Q: The target is the plasmid stabilization protein ParE from Pseudomonadaceae: MLTIALTDKAQSDLEGIHEYYATICGSVVANRIVIDVLGELESLRTFSGLGRRSEFPGVRELVLGRYPYAAPYRVKGDQVQVLRVLHHSMDR

The starting binder is this nanobody, numbered sequentially: QVQLQESGGGLVQAGGSLRLSCAVSGSDDSIEVMDWYRQAPGKQRELVASLFLNLLRLYADSVKGRFTITRDNAKNTVYLQMNSLKPEDTAVYYCHALFDDDSSDDGEEDYWGQGTQVTVSS

Computed backbone of the complex, before any changes:
Amino acid sequence: MLTIALTDKAQSDLEGIHEYYATICGSVVANRIVIDVLGELESLRTFSGLGRRSEFPGVRELVLGRYPYAAPYRVKGDQVQVLRVLHHSMDR
Amino acid sequence: QVQLQESGGGLVQAGGSLRLSCAVSGSDDSIEVMDWYRQAPGKQRELVASLFLNLLRLYADSVKGRFTITRDNAKNTVYLQMNSLKPEDTAVYYCHALFDDDSSDDGEEDYWGQGTQVTVSS
């Protein structure tokens, strides 16, 4: 299995997601959503080719199925580097 | 059965550092969140740091930039590195684990350590 690493920007994106849902739905719901998002990212440990190719060389994008987010990532050595976790409404 | 045991607390001068350890025994792959909480005398217990699935780290605003939560899977141990300690960090610190309840019964299962005292003198 590959190792997953979050860049500082991806970490910040996820913190923002948690804060957003904690504000509108409470921390229990926010925790569940973040756990679910991280669970989808963990599939890249086994299936690092799941994401579609992006316009940037060496960067793929995982479109999350359960929540309106996409995660650009790259594989470097035995590590999957998640670069961002971005909302689909920003589109592109 | 999951058991959590904290260690590493003690007395330290303001500006100093401590590293708390939480040894996890009886654990399995169902642990989703590992947390550190703290409770100062006369106050409610508050969340200090969380580690989601060994990937995402969240911190209370009061400790951001000073505290770091990490996990060593080989030792099955969670750490809280506390730097630049202030007298207001004085509290009993608790390790907490949240499990994915595999839907058999309702409710989430959580486990608490017994706590370790941290005292920061001015």
């Amino acid at each position: 299995m590959l190792t997953i690493a979050l860049t500082d920007k991806a970490q910040s994106d996820l913190e923002g997601i948690h804060e957003y849902y904690a504000t509108i739905c409470g921390s229990v719901v926010a925790n569940r959503i973040v756990i679910d998002v991280l669970g989808e990212l963990e599939s890249l440990r086994t299936f690092s080719g799941l994401g579609r190719r992006s316009e940037f060389p060496g960067v793929r994008e995982l479109v999350l199925g359960r929540y309106p987010y996409a995660a650009p990532y790259r594989v470097k050595g035995d590590q999957v580097q998640v670069l961002r976790v971005l909302h689909h409404s920003m589109d592109r | 059965q999951v058991q959590l045991q904290e260690s590493g607390g003690g007395l330290v001068q303001a500006g100093g550092s401590l590293r708390l350890s939480c040894a996890v025994s009886g654990s399995d792959d169902s642990i989703e969140v590992m947390d550190w909480y703290r409770q100062a005398p006369g106050k409610q217990r508050e969340l200090v740091a969380s580690l989601f699935l060994n990937l995402l780290r969240l911190y209370a605003d009061s400790v951001k930039g000073r505290f770091t939560i990490t996990r060593d899977n080989a030792k099955n141990t969670v750490y809280l590195q506390m730097n630049s300690l202030k007298p207001e960090d004085t509290a009993v610190y608790y390790c907490h684990a949240l499990f994915d309840d595999d839907s058999s019964d309702d409710g989430e299962e959580d486990y608490w350590g017994q706590g370790t005292q941290v005292t920061v003198s001015s």

A: Every structure and outcome here is predicted by computation, and none is measured.

Q: The first mutant has tyrosine in place of Leu53 and arginine in place of Leu56, both in the binder's CDR2. Leu53 touches target Ile35 and Leu38, and Leu56 touches target Gln11 and Leu14. How does it fare?

A: It ranks far lower than the starting design, which remains the baseline. No reliable binding geometry emerges. Larger, more polar side chains probably suit this greasy helical surface poorly, though either edit could be responsible.

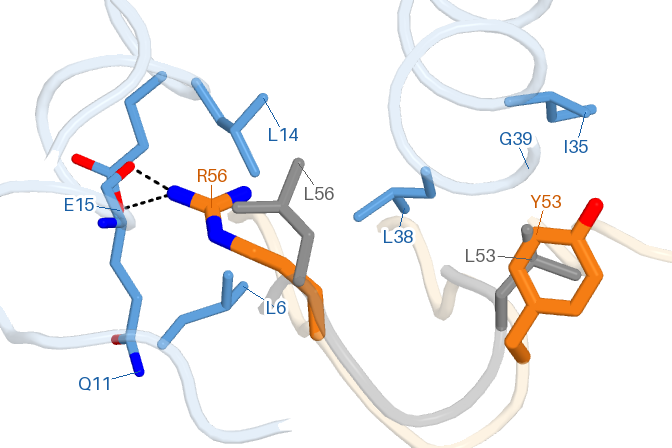
Arg56 and Tyr53 near target Gln11, Leu14, Ile35 and Leu38, with old side chains gray, new ones orange and target residues blue. Each close-up shows one of several predicted models, with close polar atoms joined by dashes; the text counts only contacts that most of the models share.

Q: What about aspartate in place of Leu55 and proline in place of Leu56? Leu55, also in CDR2, lies against target Ile4, Leu38 and Glu42.

A: This mutant underperforms badly in silico, and its placement is uncertain. Aspartate would bring negative charge beside hydrophobic residues and a glutamate, while proline may distort the loop.

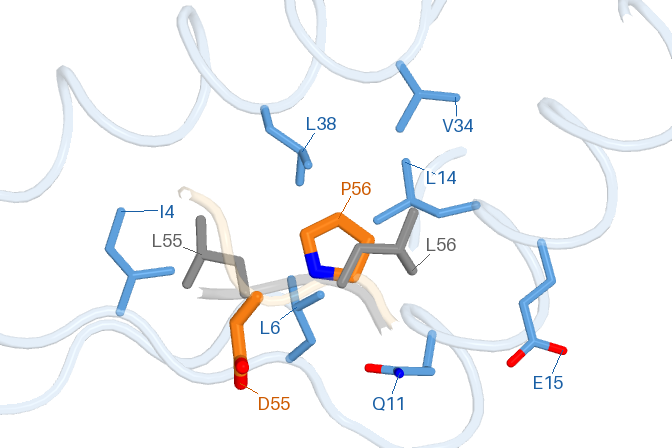
Pro56 and Asp55, laid onto the baseline's pose, near target Ile4, Leu14 and Leu38.

Q: And methionine in place of Leu55, with asparagine in place of Leu56, the neighbor of target Leu14?

A: Again it ranks far lower, without a dependable pose. Methionine keeps the hydrophobic character, so polar asparagine is the likelier culprit, but neither edit is isolated.

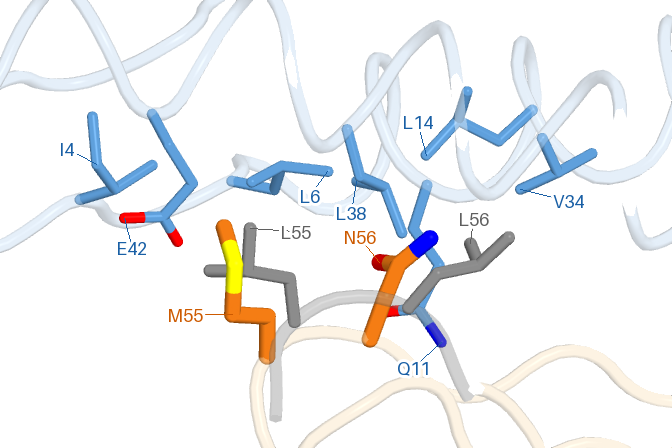
Asn56 and Met55 near target Ile4, Leu14, Leu38 and Glu42.

Q: In CDR1, what about arginine in place of Ser30 and isoleucine in place of Val33? Ser30 has no lasting contact, and Val33 touches target Ile35.

A: The mutant outperforms the start in silico and becomes the baseline. Arg30 forms a salt bridge with target Glu42, while Ile33, one carbon larger than valine, reaches target Asn31 as well as Ile35. Charge pairing and fuller packing may both help.

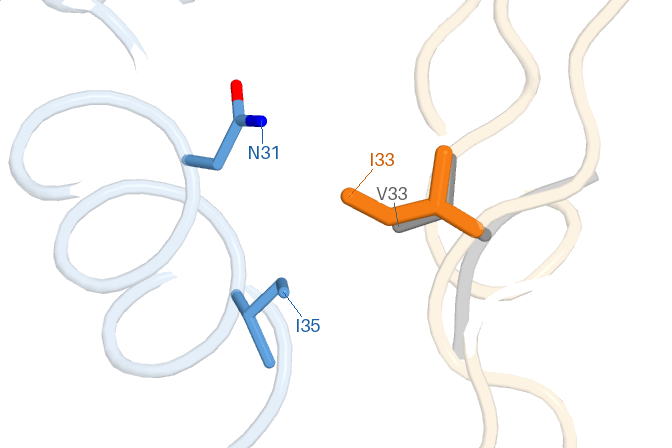
Isoleucine in place of Val33, beside target Asn31 and Ile35.

Q: Next is serine in place of that Ile33, with tyrosine in place of Arg57, a CDR2 residue whose backbone hydrogen-bonds to target Gln11.

A: That ranks far lower. Tyr57 keeps the backbone bond, but Ser33 only grazes target Asn31 and Ile35. Binder Asp35, Tyr37 and Leu98 gain contacts, while Leu55 loses target Leu38 and Glu42. This suggests the binder shifts, perhaps because serine leaves a gap.

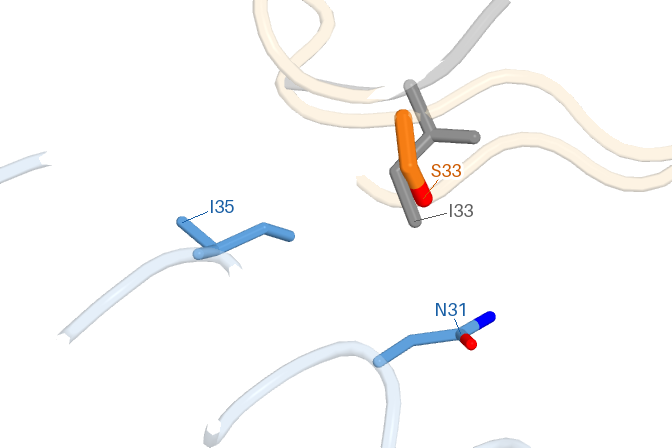
Serine in place of Ile33, with target Asn31 and Ile35.

Q: Suppose serine in place of Ile33 comes with tyrosine in place of Phe52. That CDR2 ring rests against target Asn31, Val34, Ile35 and Leu38.

A: The mutant falls far below the baseline in rank and has no trustworthy pose. Tyrosine's hydroxyl may be hard to bury there, but Ser33 could also account for the drop.

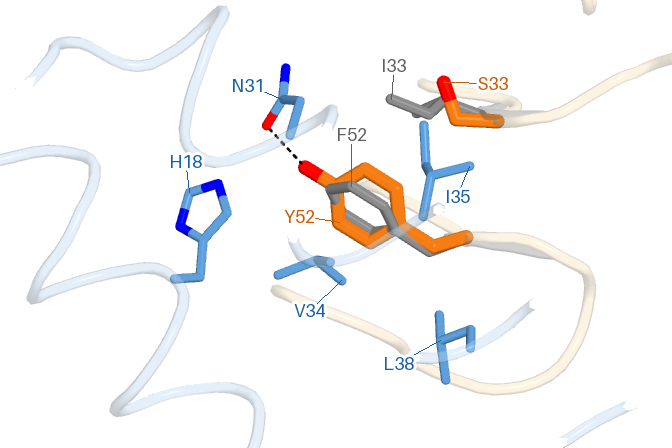
Tyr52 and Ser33 near target Asn31, Val34, Ile35 and Leu38.

Q: What about glycine in place of Glu32 and phenylalanine in place of Leu55? Glu32, in CDR1, touches target Ile35 and forms a salt bridge with target Arg32. Leu55 meets target Ile4, Leu38 and Glu42.

A: It underperforms by a wide margin in silico. Gly32 loses the bridge and nearly all contact with Ile35. Phe55 adds target Leu6, but binder Phe52 trades target Ile35 for His18. Lost packing at 32 or crowding at 55 could be the cause.

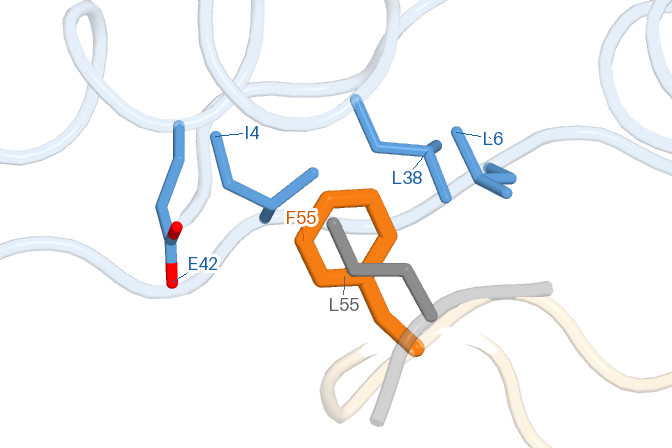
Phenylalanine in place of Leu55, among target Ile4, Leu6, Leu38 and Glu42.

Q: How about lysine in place of Arg30, the partner of target Glu42, and alanine in place of Leu58, which lies along target Glu15 and His18 from CDR2?

A: The pair ranks far lower. Lys30 makes no steady contact despite its charge, and Ala58 just brushes Glu15. Binder Phe52 picks up His18, and binder Glu32 loses its salt bridge. Both replacements may lack the necessary reach.

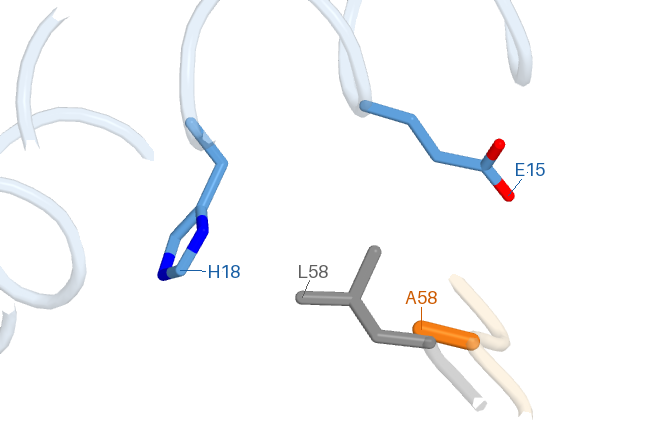
Alanine in place of Leu58, near target Glu15 and His18.

Q: And glutamate in place of Phe52, with phenylalanine in place of Leu56? The old ring covers the patch around target Val34 and Ile35, and the leucine meets target Gln11 and Leu14.

A: In silico it underperforms heavily. Glu52 retains only Ile35, while Phe56 spreads onto target Glu15, His18, Val34 and Leu38. Binder Arg30 and Leu55 lose target Glu42, and Leu58 loses Glu15. The new ring apparently cannot make up for a charge on the hydrophobic patch, and may itself displace its neighbors.

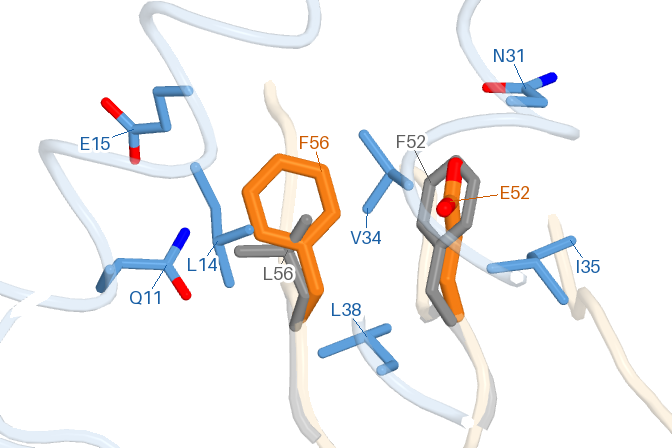
Phe56 and Glu52 near target Gln11, Leu14, Val34 and Ile35.

Q: What of leucine in place of Glu32 and proline in place of Asp102? Glu32 contacts target Arg32 and Ile35, while Asp102, in CDR3, has no steady partner.

A: The mutant ranks about level, so the baseline stays. Leu32 keeps Ile35 but gives up the salt bridge, and Pro102 makes no lasting contact. The bridge seems dispensable when a side chain still covers Ile35.

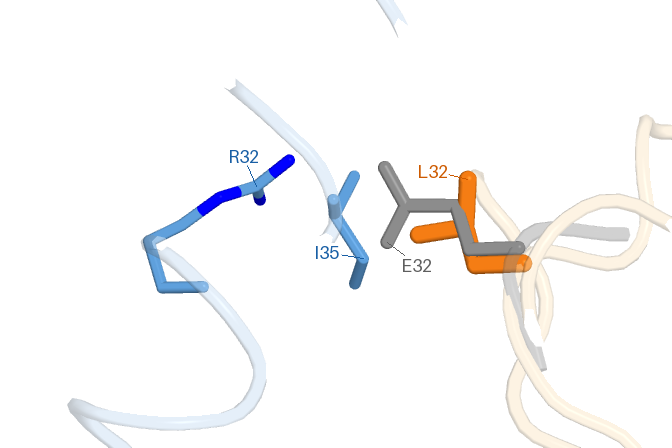
Leucine in place of Glu32, beside target Arg32 and Ile35.

Q: Then serine in place of Phe52, the ring against target Val34 and Ile35, and valine in place of Glu108, a CDR3 residue salt-bridged to target Arg32?

A: It ranks far lower, and the complex cannot be placed reliably. Serine would leave the hydrophobic patch largely uncovered, a plausible cause, though a charge pair disappears too.

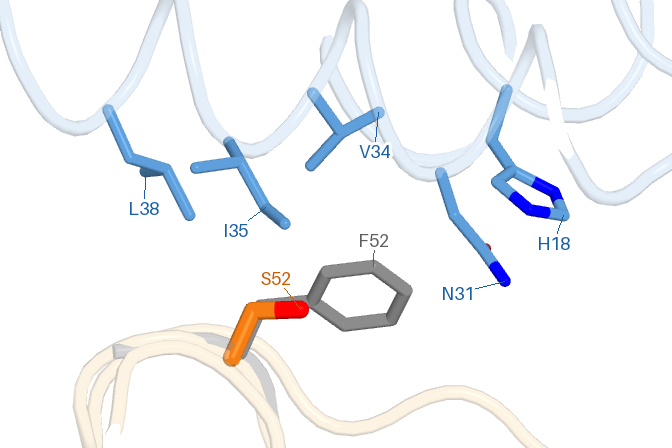
Serine in place of Phe52, near target Asn31, Val34, Ile35 and Leu38.

Q: What about glycine in place of Asn54 in CDR2 and glycine in place of Asp110 in CDR3? Neither old residue steadily touches the target.

A: This mutant ranks higher and takes over as the baseline. Neither glycine gains a contact, and binder Glu108 loses its bridge to target Arg32, so the contacts do not explain the gain. Glycine might ease a tight turn.

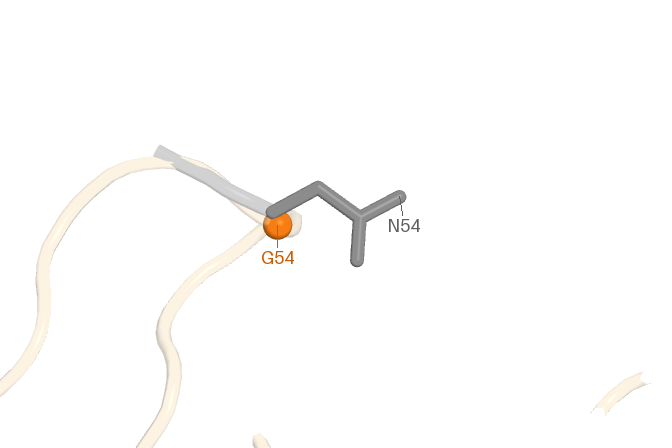
Glycine in place of Asn54, with no target residue close enough to draw.

Q: And aspartate in place of Ser103, with proline in place of Asp105, two CDR3 positions without steady contacts?

A: The ranking is essentially unchanged, and the edits are not kept. Neither new residue engages the target, which probably explains the tolerance.

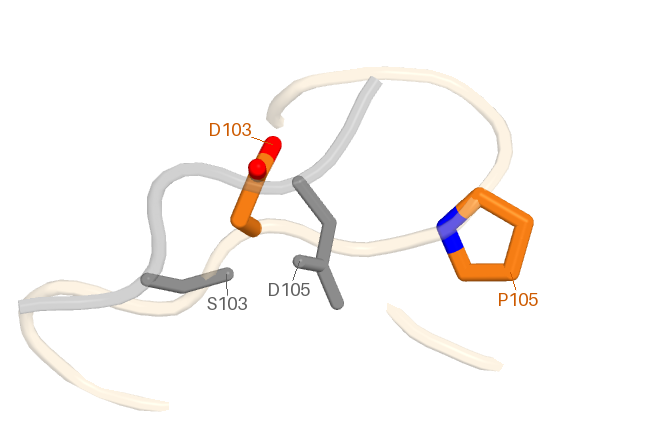
Asp103 and Pro105, with no target residue close enough to draw.

Q: Suppose proline in place of Asp105 accompanies leucine in place of Glu32, which touches target Arg32 and Ile35?

A: It performs much like the baseline in silico and is set aside. Leu32 holds Ile35 and Pro105 has no steady partner. Hydrophobic contact again seems sufficient at 32.

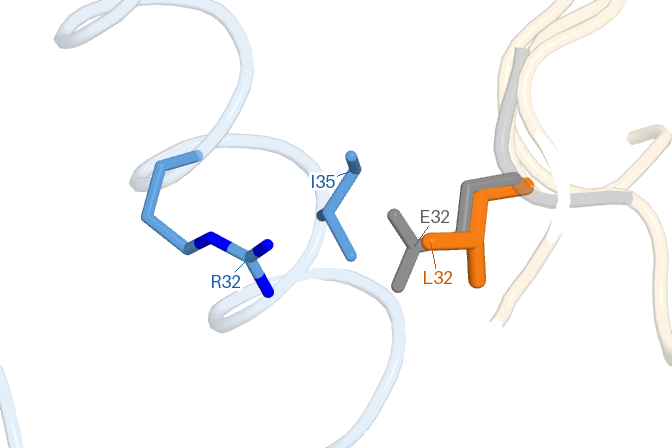
Leucine in place of Glu32, near target Arg32 and Ile35.

Q: What about isoleucine in place of Leu53 and lysine in place of Arg57? Leu53 touches target Ile35 and Leu38, and Arg57's backbone bonds to target Gln11.

A: The mutant ranks lower. Lys57 preserves the backbone bond. Ile53 keeps Leu38 but swaps Ile35 for target Glu42, which binder Leu55 loses. Branching nearer the backbone may fit less well, although the lysine could contribute.

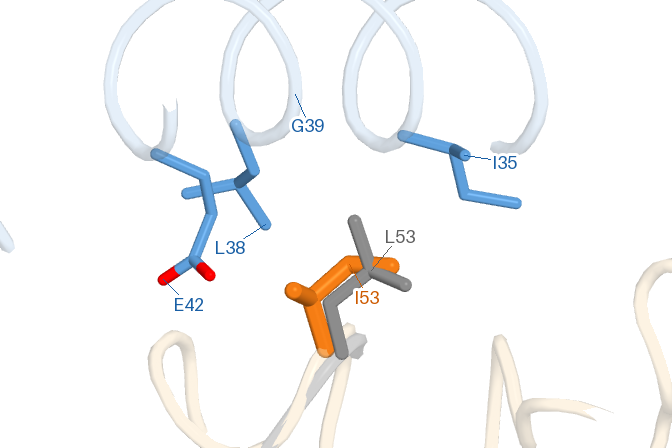
Isoleucine in place of Leu53, near target Ile35, Leu38 and Glu42.

Q: How does leucine in place of Glu32 fare with serine in place of Glu108? In this baseline, Glu32 bridges to target Arg32 and Glu108 has no steady contact.

A: It ranks about the same and is not carried forward. Leu32 still touches target Ile35, and Ser108 finds no partner. Neither acidic side chain appears necessary.

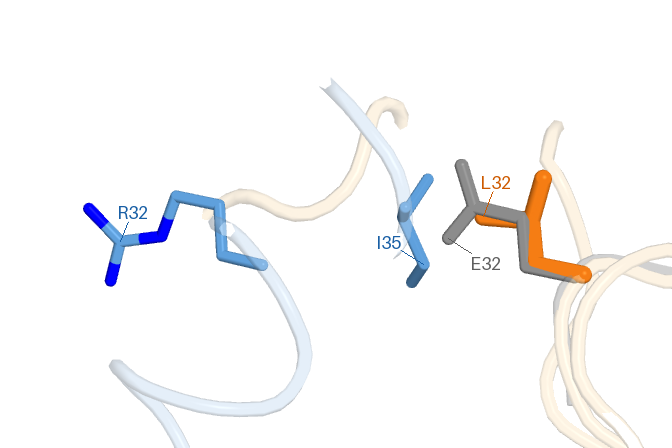
Leucine in place of Glu32, with target Arg32 and Ile35.

Q: And tyrosine in place of Glu32, with glutamine in place of Phe52? Glu32 meets target Arg32 and Ile35, and Phe52 now touches target Asn31, Val34 and Ile35.

A: That underperforms sharply in silico. Tyr32 keeps only Ile35, and Gln52 exchanges the ring's packing for a hydrogen bond to Asn31. Binder Ile33 loses Ile35, and target Glu42 passes from Leu55 to Leu53. One hydrogen bond is probably a poor substitute for buried hydrophobic surface.

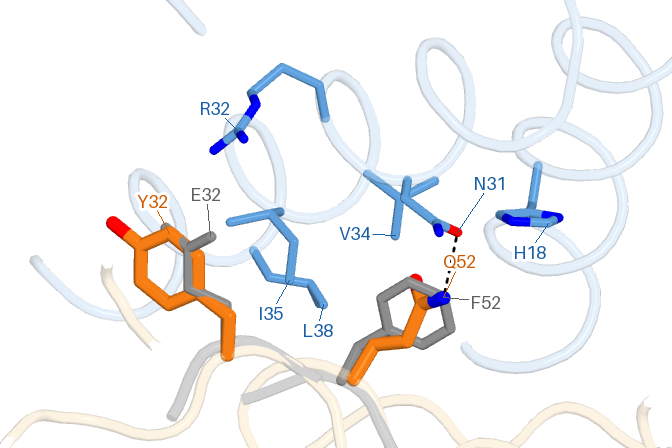
Gln52 and Tyr32 near target Asn31, Arg32, Val34 and Ile35.

Q: What about aspartate in place of Met34 in CDR1 and alanine in place of Glu109 in CDR3? Neither has a steady target contact.

A: The mutant outperforms the baseline in silico and replaces it. Neither new residue engages the target, so the contacts offer no explanation. An indirect effect on loop shape is possible.

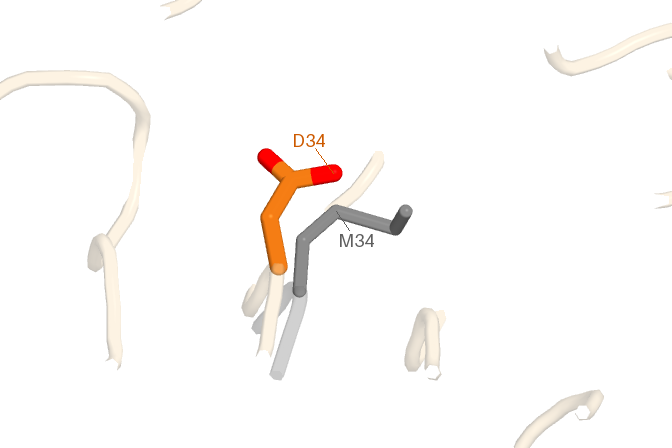
Aspartate in place of Met34, with no target residue close enough to draw.

Q: On this baseline, what about leucine in place of Glu32, the partner of target Arg32 and Ile35, and proline in place of Asp102, which has no steady contact?

A: There is little change in rank, and the baseline stands. Leu32 keeps Ile35, Pro102 stays unengaged, and binder Glu108 regains its bridge to target Arg32, perhaps offsetting the one lost.

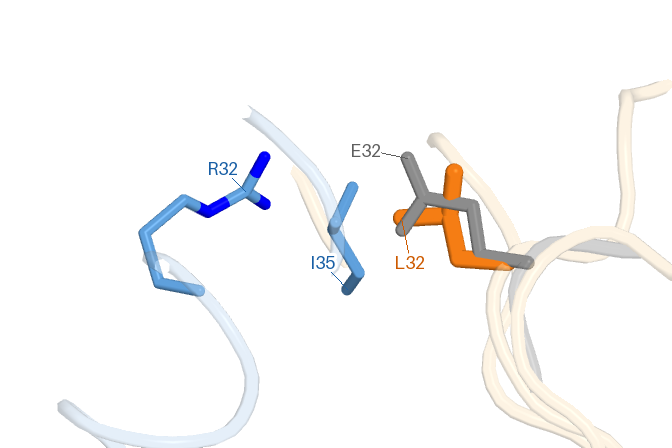
Leucine in place of Glu32, next to target Arg32 and Ile35.

Q: Which design is best overall?

A: The one carrying Arg30, Ile33, Asp34, Gly54, Ala109 and Gly110. It ranks far higher than the start, with a confidently predicted interface: QVQLQESGGGLVQAGGSLRLSCAVSGSDDRIEIDDWYRQAPGKQRELVASLFLGLLRLYADSVKGRFTITRDNAKNTVYLQMNSLKPEDTAVYYCHALFDDDSSDDGEAGYWGQGTQVTVSS

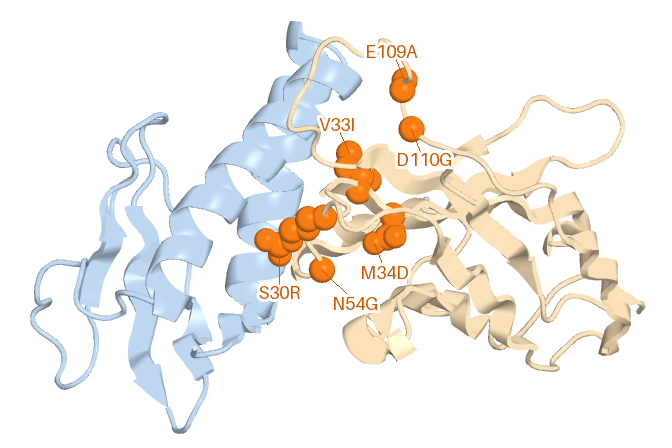
The final complex, target pale blue and binder pale orange, with side chains that differ from the start as orange spheres.

Q: What does this target want from a binder?

A: The predictions favor close hydrophobic packing against its helices, led by CDR2. Phe52 covers target Asn31, Val34 and Ile35. Leucines surround it: Leu53 on target Ile35 and Leu38, Leu55 on Ile4, Leu38 and Glu42, Leu56 on Leu14 and Val34, and Leu58 on Glu15 and His18. Position 57 bonds to target Gln11 through its backbone.

In CDR1, they favor arginine at 30 to reach target Glu42, isoleucine at 33, and glutamate or leucine at 32 to cover target Ile35. Salt bridges to target Arg32 look optional, and CDR3 tolerates several edits.

They disfavor polar or charged replacements at 52 and 56, shrinking 33 or 58, and reshaping the leucines at 53 and 55. Because the edits came in pairs, each of these preferences remains an inference.